# Minibinder variants against a HipA-like C-terminal domain-containing protein

The target was a HipA-like C-terminal domain-containing protein from Oscillospiraceae.

Target sequence: MYEVEPLSEYLAAQLAEQICPSYTAYDLSLHYGKLVSKCSLFTSESQGLAKAGRIFGEERTMPQLLQYFSSIGSEDAFRRMCVLDALILNPDRHYGNFGVLFDVETMQILCMAPVFDNNRSLFPELDEEQLSRPEWYVEKCRPRLGRDFIVNAQGLLTDAIRSDLKNLQGFSFHSHPDVEIPARRLNLLSKIVNRQIDRILLE

Starting binder sequence: MELLSSRKEPNSRIATFHTDHGFYLTVTARKRDGHWDLDVDVVADPDADQAKFFADIVEALDLFGEVFRQ

Predicted structure:
């Protein structure tokens, strides 16, 4: 496995599909012999992206961010992004990796942008031996938003999100038809994700 | 909230607002490298009411759309 960040992006999207109302689907391919992740653009001539840091800067509290996304009708999407980040242990959700869509014709803010840029998730830096004993790495992994993945997610649960997490118990990543992914890595990452689900649901 | 200036061009929209809570907010939407992005630049008066900052951002973004709707 030569480049693990495209793999992390692909795998994270499998979870985003299950928990996020809007997400960026990522696929894997080889481009001139290198592993890359590919996605469709969610912006166009008529829709632009305003990254969170560009609107209100950084160093905002979780209540402030929740209030903002609530004010534009995207409270559920924001809650679900933070829950996803806890499941995939995404240490890199900085203010350039989330934001809002706006209509270019009217300049009106539409909604939270689809979840994107998850390539640092799921421990791209760890090998299978390290992943087989993940506890220390999980405990050291911290989000950019808020203080702690599990505490963040628990504080953001709704009945609907809790129900979706219960249905997600037993989740397994699926492989790719054209790109070989080590089966042991998929199994180890699936176990880590299931541990995160159980921890979020444990009050 | 008071609109101080606006400018519309093929690849940009810019408007500056002064809020009742002491913020000057300049909203810029621009097309670069085939993509539209949006920024809010803030200059605060010494006595600006920081508790109103997010509400002023929301109002400015709503008004920004109205400025260019003719």

Binding was never measured; all structures and outcomes here are computed predictions.

## D37→S/R69→S

In the starting binder, D37 on strand 4 grazed target L49 and F102, and R69 on the helix grazed target Q108. With serine at both positions, the candidate was far more likely to bind, by the model, and became the best design so far. S37 kept the same faint contacts, while S69 rested against target T106. Binder F68 also met target M107, and binder L61 left target I109. The smaller S69 may have let the helix end settle closer, but neither mutation was tested alone.

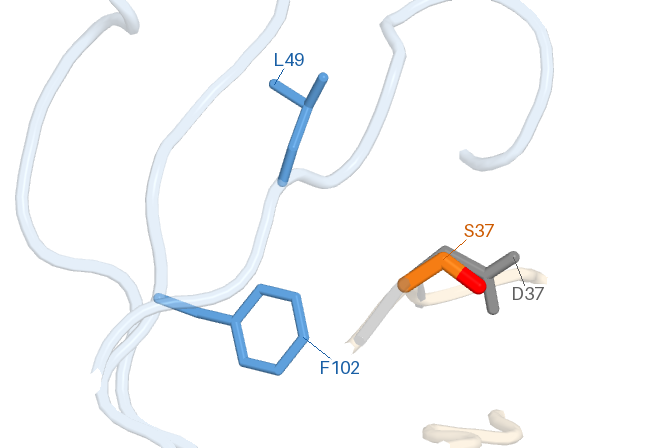
D37→S beside target L49 and F102, with the old side chain gray, the new one orange and target residues blue. The close-ups each come from a single predicted structure, whose polar contacts are dashed; some don't hold up in repeat predictions, and the text doesn't count them.

## R13→K

Binder R13, on strand 2, lay against target M107. Lysine preserved the charge, yet the model rated binding far less likely. K13 still touched M107 and hydrogen-bonded to the backbone of target V104, but binder F68 and S69 lost their contacts with target M107 and T106. Those losses at the helix end may have outweighed the new bond.

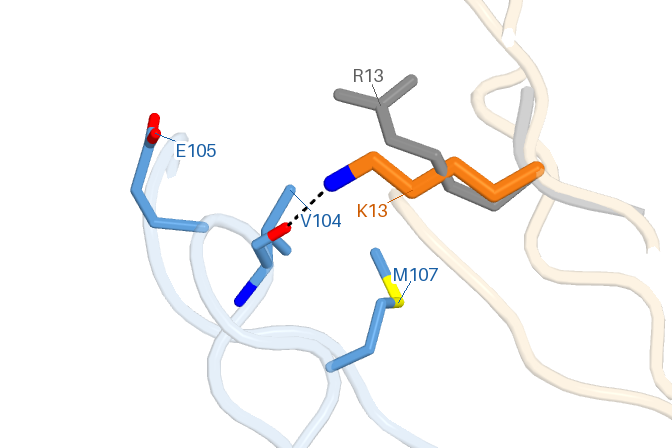
R13→K with target V104, E105 and M107.

## I57→L

In the binder helix, I57 contacted target F56. Its isomer leucine lowered the predicted likelihood of binding. L57 retained that contact, while the salt bridge between binder K31 and target E45 disappeared. The local contacts did not explain the decline.

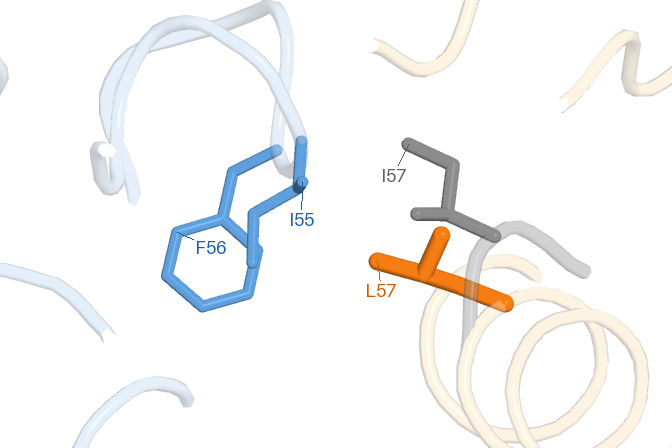
I57→L near target I55 and F56.

## L38→M

Binder L38, on strand 4, sat against target A50 and F102. Methionine made binding more likely in the model and was carried forward with the two serines. M38 kept both partners and also reached target I55; binder L61 gained target F56, and binder F53 lost target R60. The longer, flexible side chain probably filled this hydrophobic patch more completely.

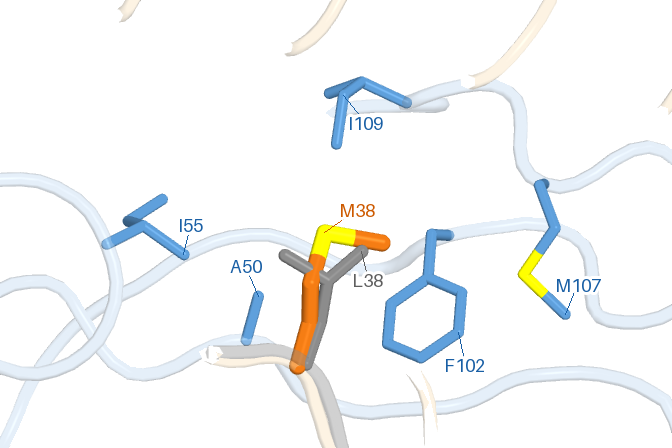
L38→M among target A50, I55, F102, M107 and I109.

## D39→E/F64→W

Binder D39 formed a salt bridge with target R54, and binder F64 touched target M107. Enlarging both gave a candidate predicted to be less likely to bind than the best design so far. Both interactions survived, and W64 added a hydrogen bond to the M107 backbone. Binder L61 regained target I109, but binder S69 lost target T106. The bulky indole may have shifted the helix, although the two mutations were not separated.

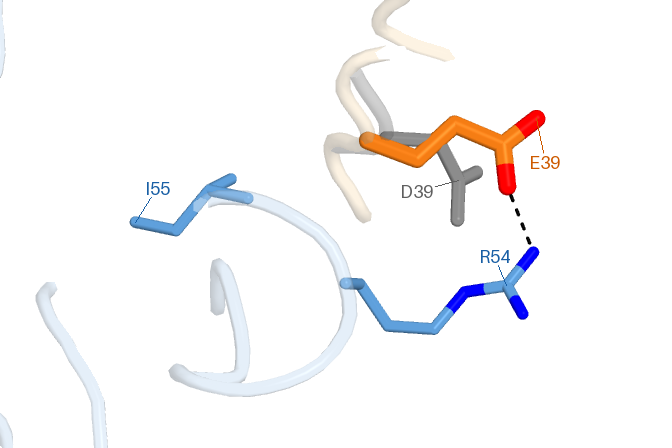
D39→E beside target R54 and I55.

## N11→D

N11, in a binder loop, had no lasting contact with the target. Aspartate left the modelled likelihood of binding essentially unchanged and was not kept. D11 also made no stable contact, so its charge was probably too remote to matter.

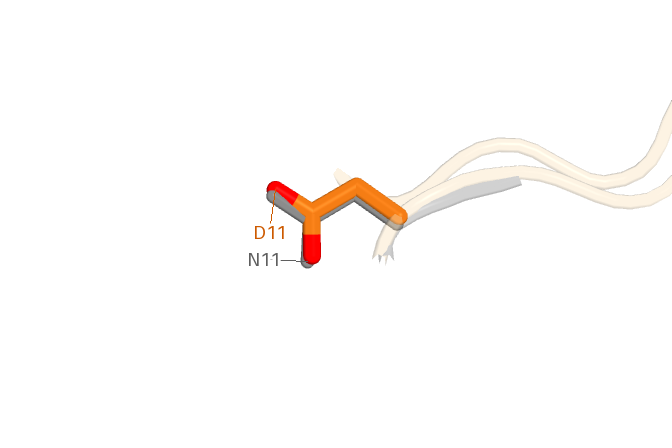
N11→D, with no target residue near enough to draw.

## V40→A/L61→W

Binder V40 shared a backbone hydrogen bond with target R54 and touched target I55, while binder L61 lay against target I55 and F56. Shrinking the first and enlarging the second made binding far less likely, by the model. The candidate could not be placed reliably on the target. Lost packing at position 40, crowding at position 61, or both could have been responsible.

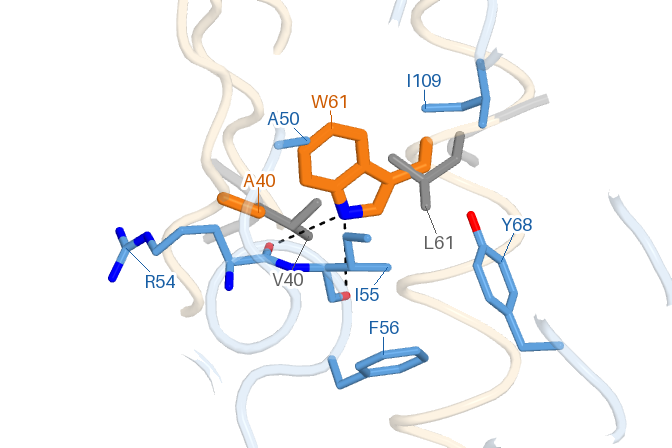
V40→A/L61→W with target A50, R54, I55, F56, Y68 and I109.

## W36→Y/G65→A

Binder W36 paired its backbone with target L49 and laid its rings against target F102, V104 and M107. Binder G65 only brushed target T106, M107 and Q108. The model judged the candidate with tyrosine and alanine less likely to bind. Y36 kept the backbone bond but lost M107, whereas A65 pressed against M107 and Q108. The smaller ring plausibly covered the patch less well, though alanine may have contributed.

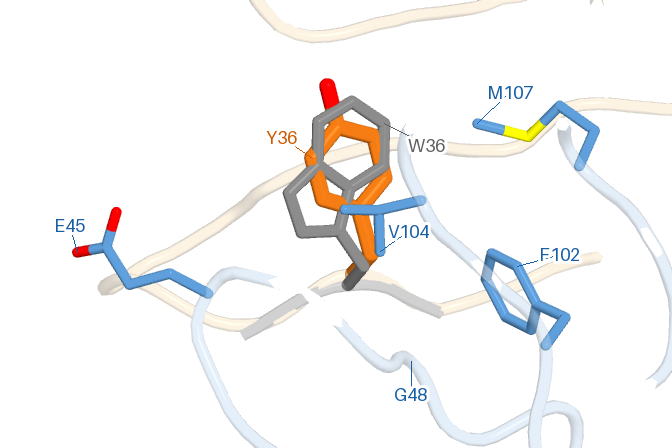
W36→Y with target E45, G48, F102, V104 and M107.

## D62→A

In the best design so far, helix residue D62 made no persistent target contact. With alanine, predicted binding was about as likely as before, and the mutation was not retained. A62 found no partner either, suggesting that this side chain contributed little.

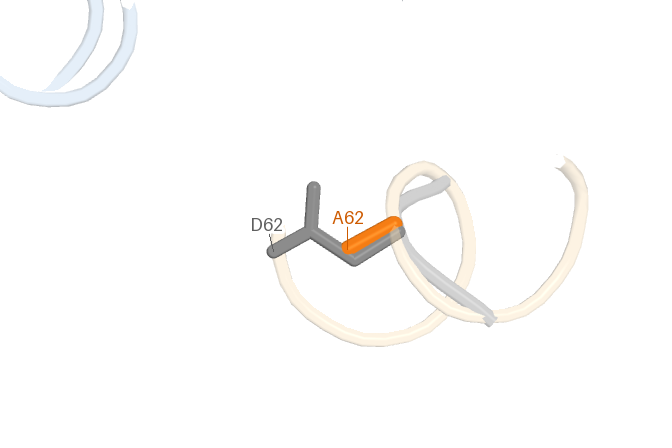
D62→A, with no target residue within drawing range.

## I57→F

This candidate replaced binder I57, which touched target F56, with phenylalanine. The computed likelihood of binding fell sharply. F57 reached both target I55 and F56, and binder F53 regained target R60, but binder L61 lost F56. The ring may have crowded its helix neighbor. Since leucine also fared worse, the position seemed to suit the β-branched shape of isoleucine.

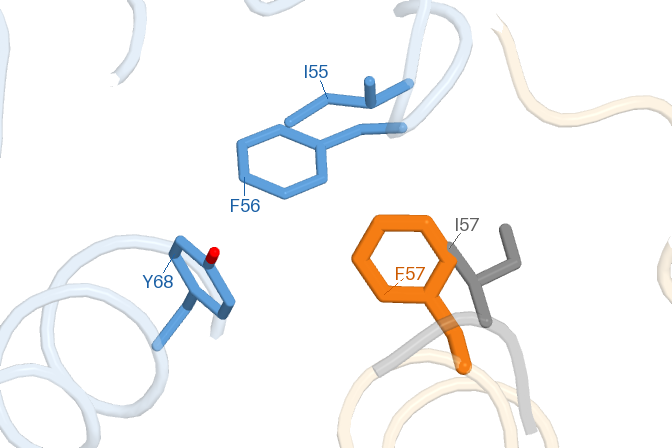
I57→F near target I55, F56 and Y68.

## K31→S/M38→T

Binder K31, on strand 3, formed the salt bridge with target E45, and binder M38 contacted target A50, I55 and F102. Short polar replacements at both sites left the candidate far less likely to bind in the model. No dependable arrangement of the complex emerged. The mutations presumably removed both a charge pair and hydrophobic packing, but their separate costs were unknown.

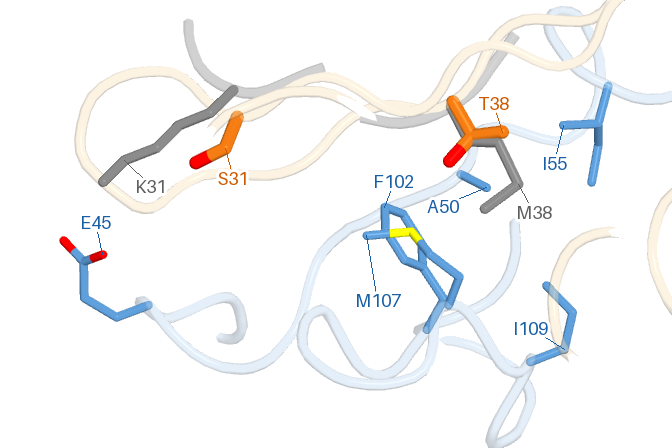
K31→S/M38→T laid onto the earlier design's pose, with target E45, A50, I55, F102, M107 and I109.

## G65→S

Binder G65 lay just within reach of target T106, M107 and Q108. Serine made no appreciable difference to the predicted chance of binding, and glycine was kept. S65 hydrogen-bonded to the T106 backbone and leaned on Q108, while binder L61 lost target I55. These changes may have offset each other.

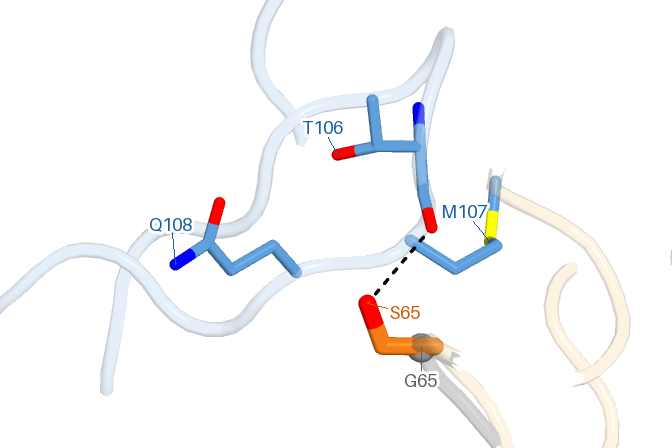
G65→S beside target T106, M107 and Q108.

## W36→Q

Binder W36, which covered target F102, V104 and M107, was changed alone to glutamine. By the model, binding became less likely. Q36 preserved the backbone bond to target L49 and the contacts with F102 and V104 but, like tyrosine, missed M107. Both results suggested that the broad indole was needed to span this nonpolar surface.

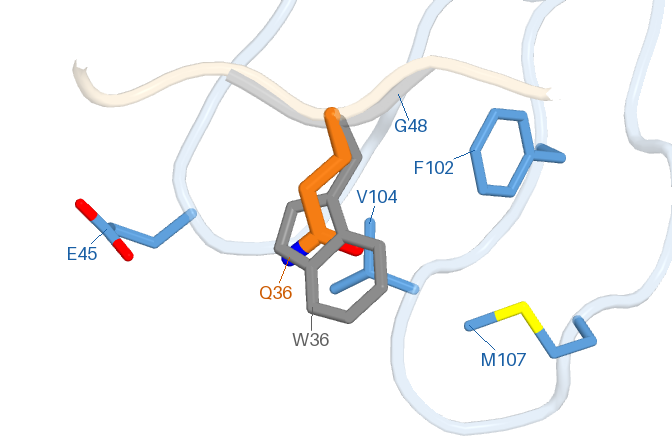
W36→Q with target E45, G48, F102, V104 and M107.

## M38→E/F54→M

Binder M38 nestled among target A50, I55 and F102, and binder F54 met target F56, R60, Q64 and Y68. The double mutation was predicted to make binding far less likely. E38 retained only F102, and M54 lost Q64. Along the binder helix, I57 lost target F56, L61 traded target I55 and F56 for I109, and F53 gained target F56 and R60. A charge in the hydrophobic patch was a plausible cause, although a cost from F54→M could not be excluded.

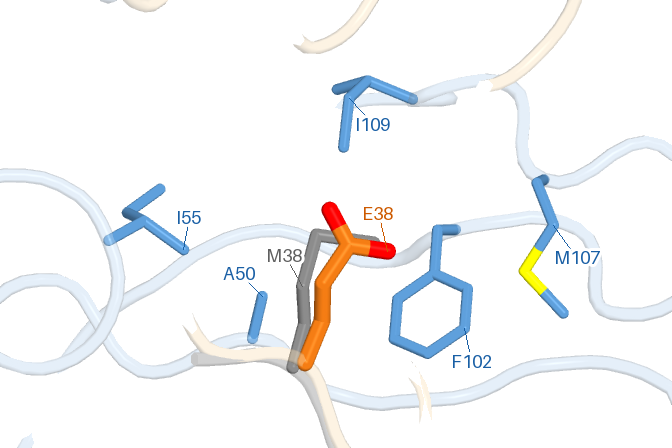
M38→E among target A50, I55, F102, M107 and I109.

## W36→R/M38→L

Binder W36 and M38 together covered target A50, I55, F102, V104 and M107. With arginine and leucine in their places, the model found binding far less likely. It yielded no trustworthy placement of the binder. Leucine had been tolerated in the otherwise identical D37→S/R69→S candidate, which pointed to arginine as the main cause, probably because its charge suited the nonpolar surface poorly.

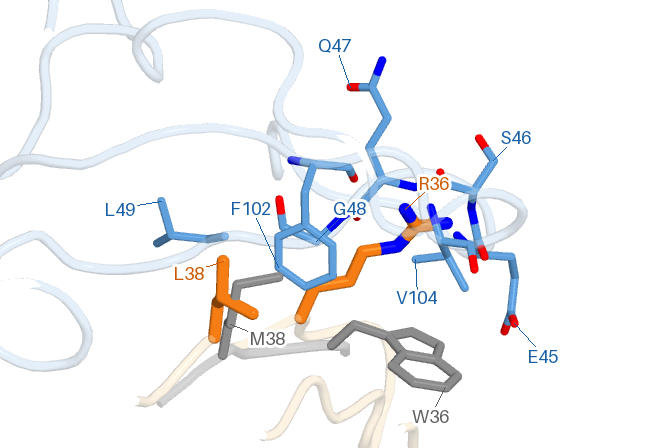
W36→R/M38→L laid onto the earlier design's pose, with target E45, S46, Q47, G48, L49, F102 and V104.

## R13→I/K31→N

Binder R13 touched target M107, and binder K31 paired with target E45. Substituting isoleucine and asparagine reduced the modelled chance of binding. I13 still met M107, but N31 had no stable partner. Loss of the salt bridge was a likely contributor, though position 13 had also been sensitive to lysine.

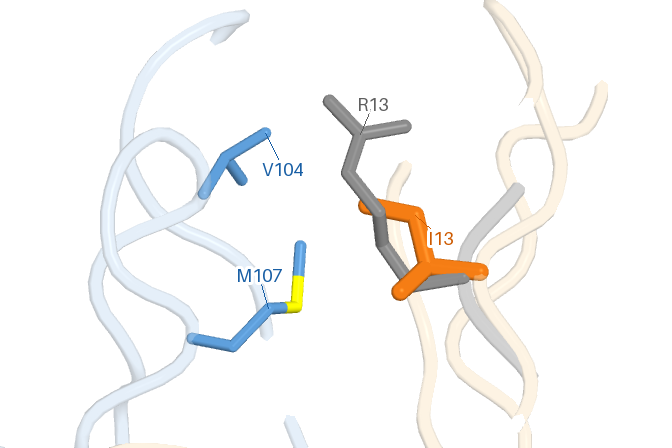
R13→I near target V104 and M107.

## D37→S/L38→M/R69→S and what the predictions favored

The best design overall carried D37→S/L38→M/R69→S. By the model, it was far more likely to bind than the starting binder, and its interface was predicted with confidence.

Final binder sequence: MELLSSRKEPNSRIATFHTDHGFYLTVTARKRDGHWSMDVDVVADPDADQAKFFADIVEALDLFGEVFSQ

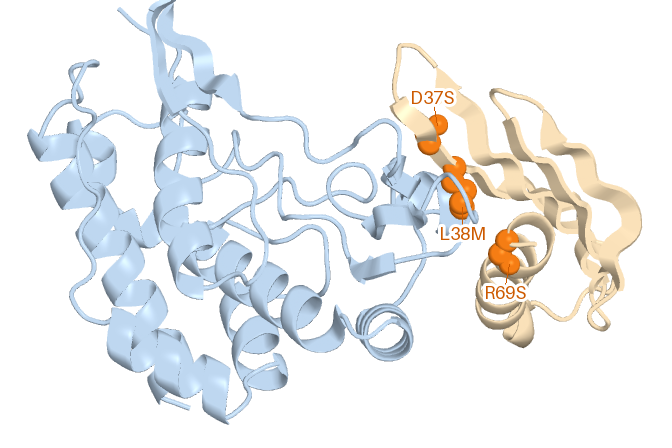
The whole final complex, with the target pale blue, the binder pale orange and side chains that differ from the start as orange spheres.

The predictions favored a binder strand that paired its backbone with target L49 and R54, through positions 36 and 40, and covered the adjacent hydrophobic surface. Tryptophan suited position 36, spanning target F102, V104 and M107, and methionine suited position 38, reaching target A50, I55 and F102. Binder K31 and D39 supplied complementary charges for target E45 and R54.

On the binder helix, the favored design set hydrophobic F54, I57, V58 and L61 against the region of target I55, F56 and Y68, with isoleucine preferred at 57. Binder F64 and F68 joined binder R13 around target M107. Serines at 37 and 69 were favored as a pair, while the mutations tried alone at 11, 62 and 65 were neutral.

The predictions argued against charged or smaller polar residues at binder positions 36 and 38, lysine at 13, and leucine or phenylalanine at 57. Tryptophan at 61 or 64 and removal of K31 were also disfavored, though only tested alongside other mutations. No candidate that added a hydrogen bond while losing packing elsewhere was predicted to be more likely to bind.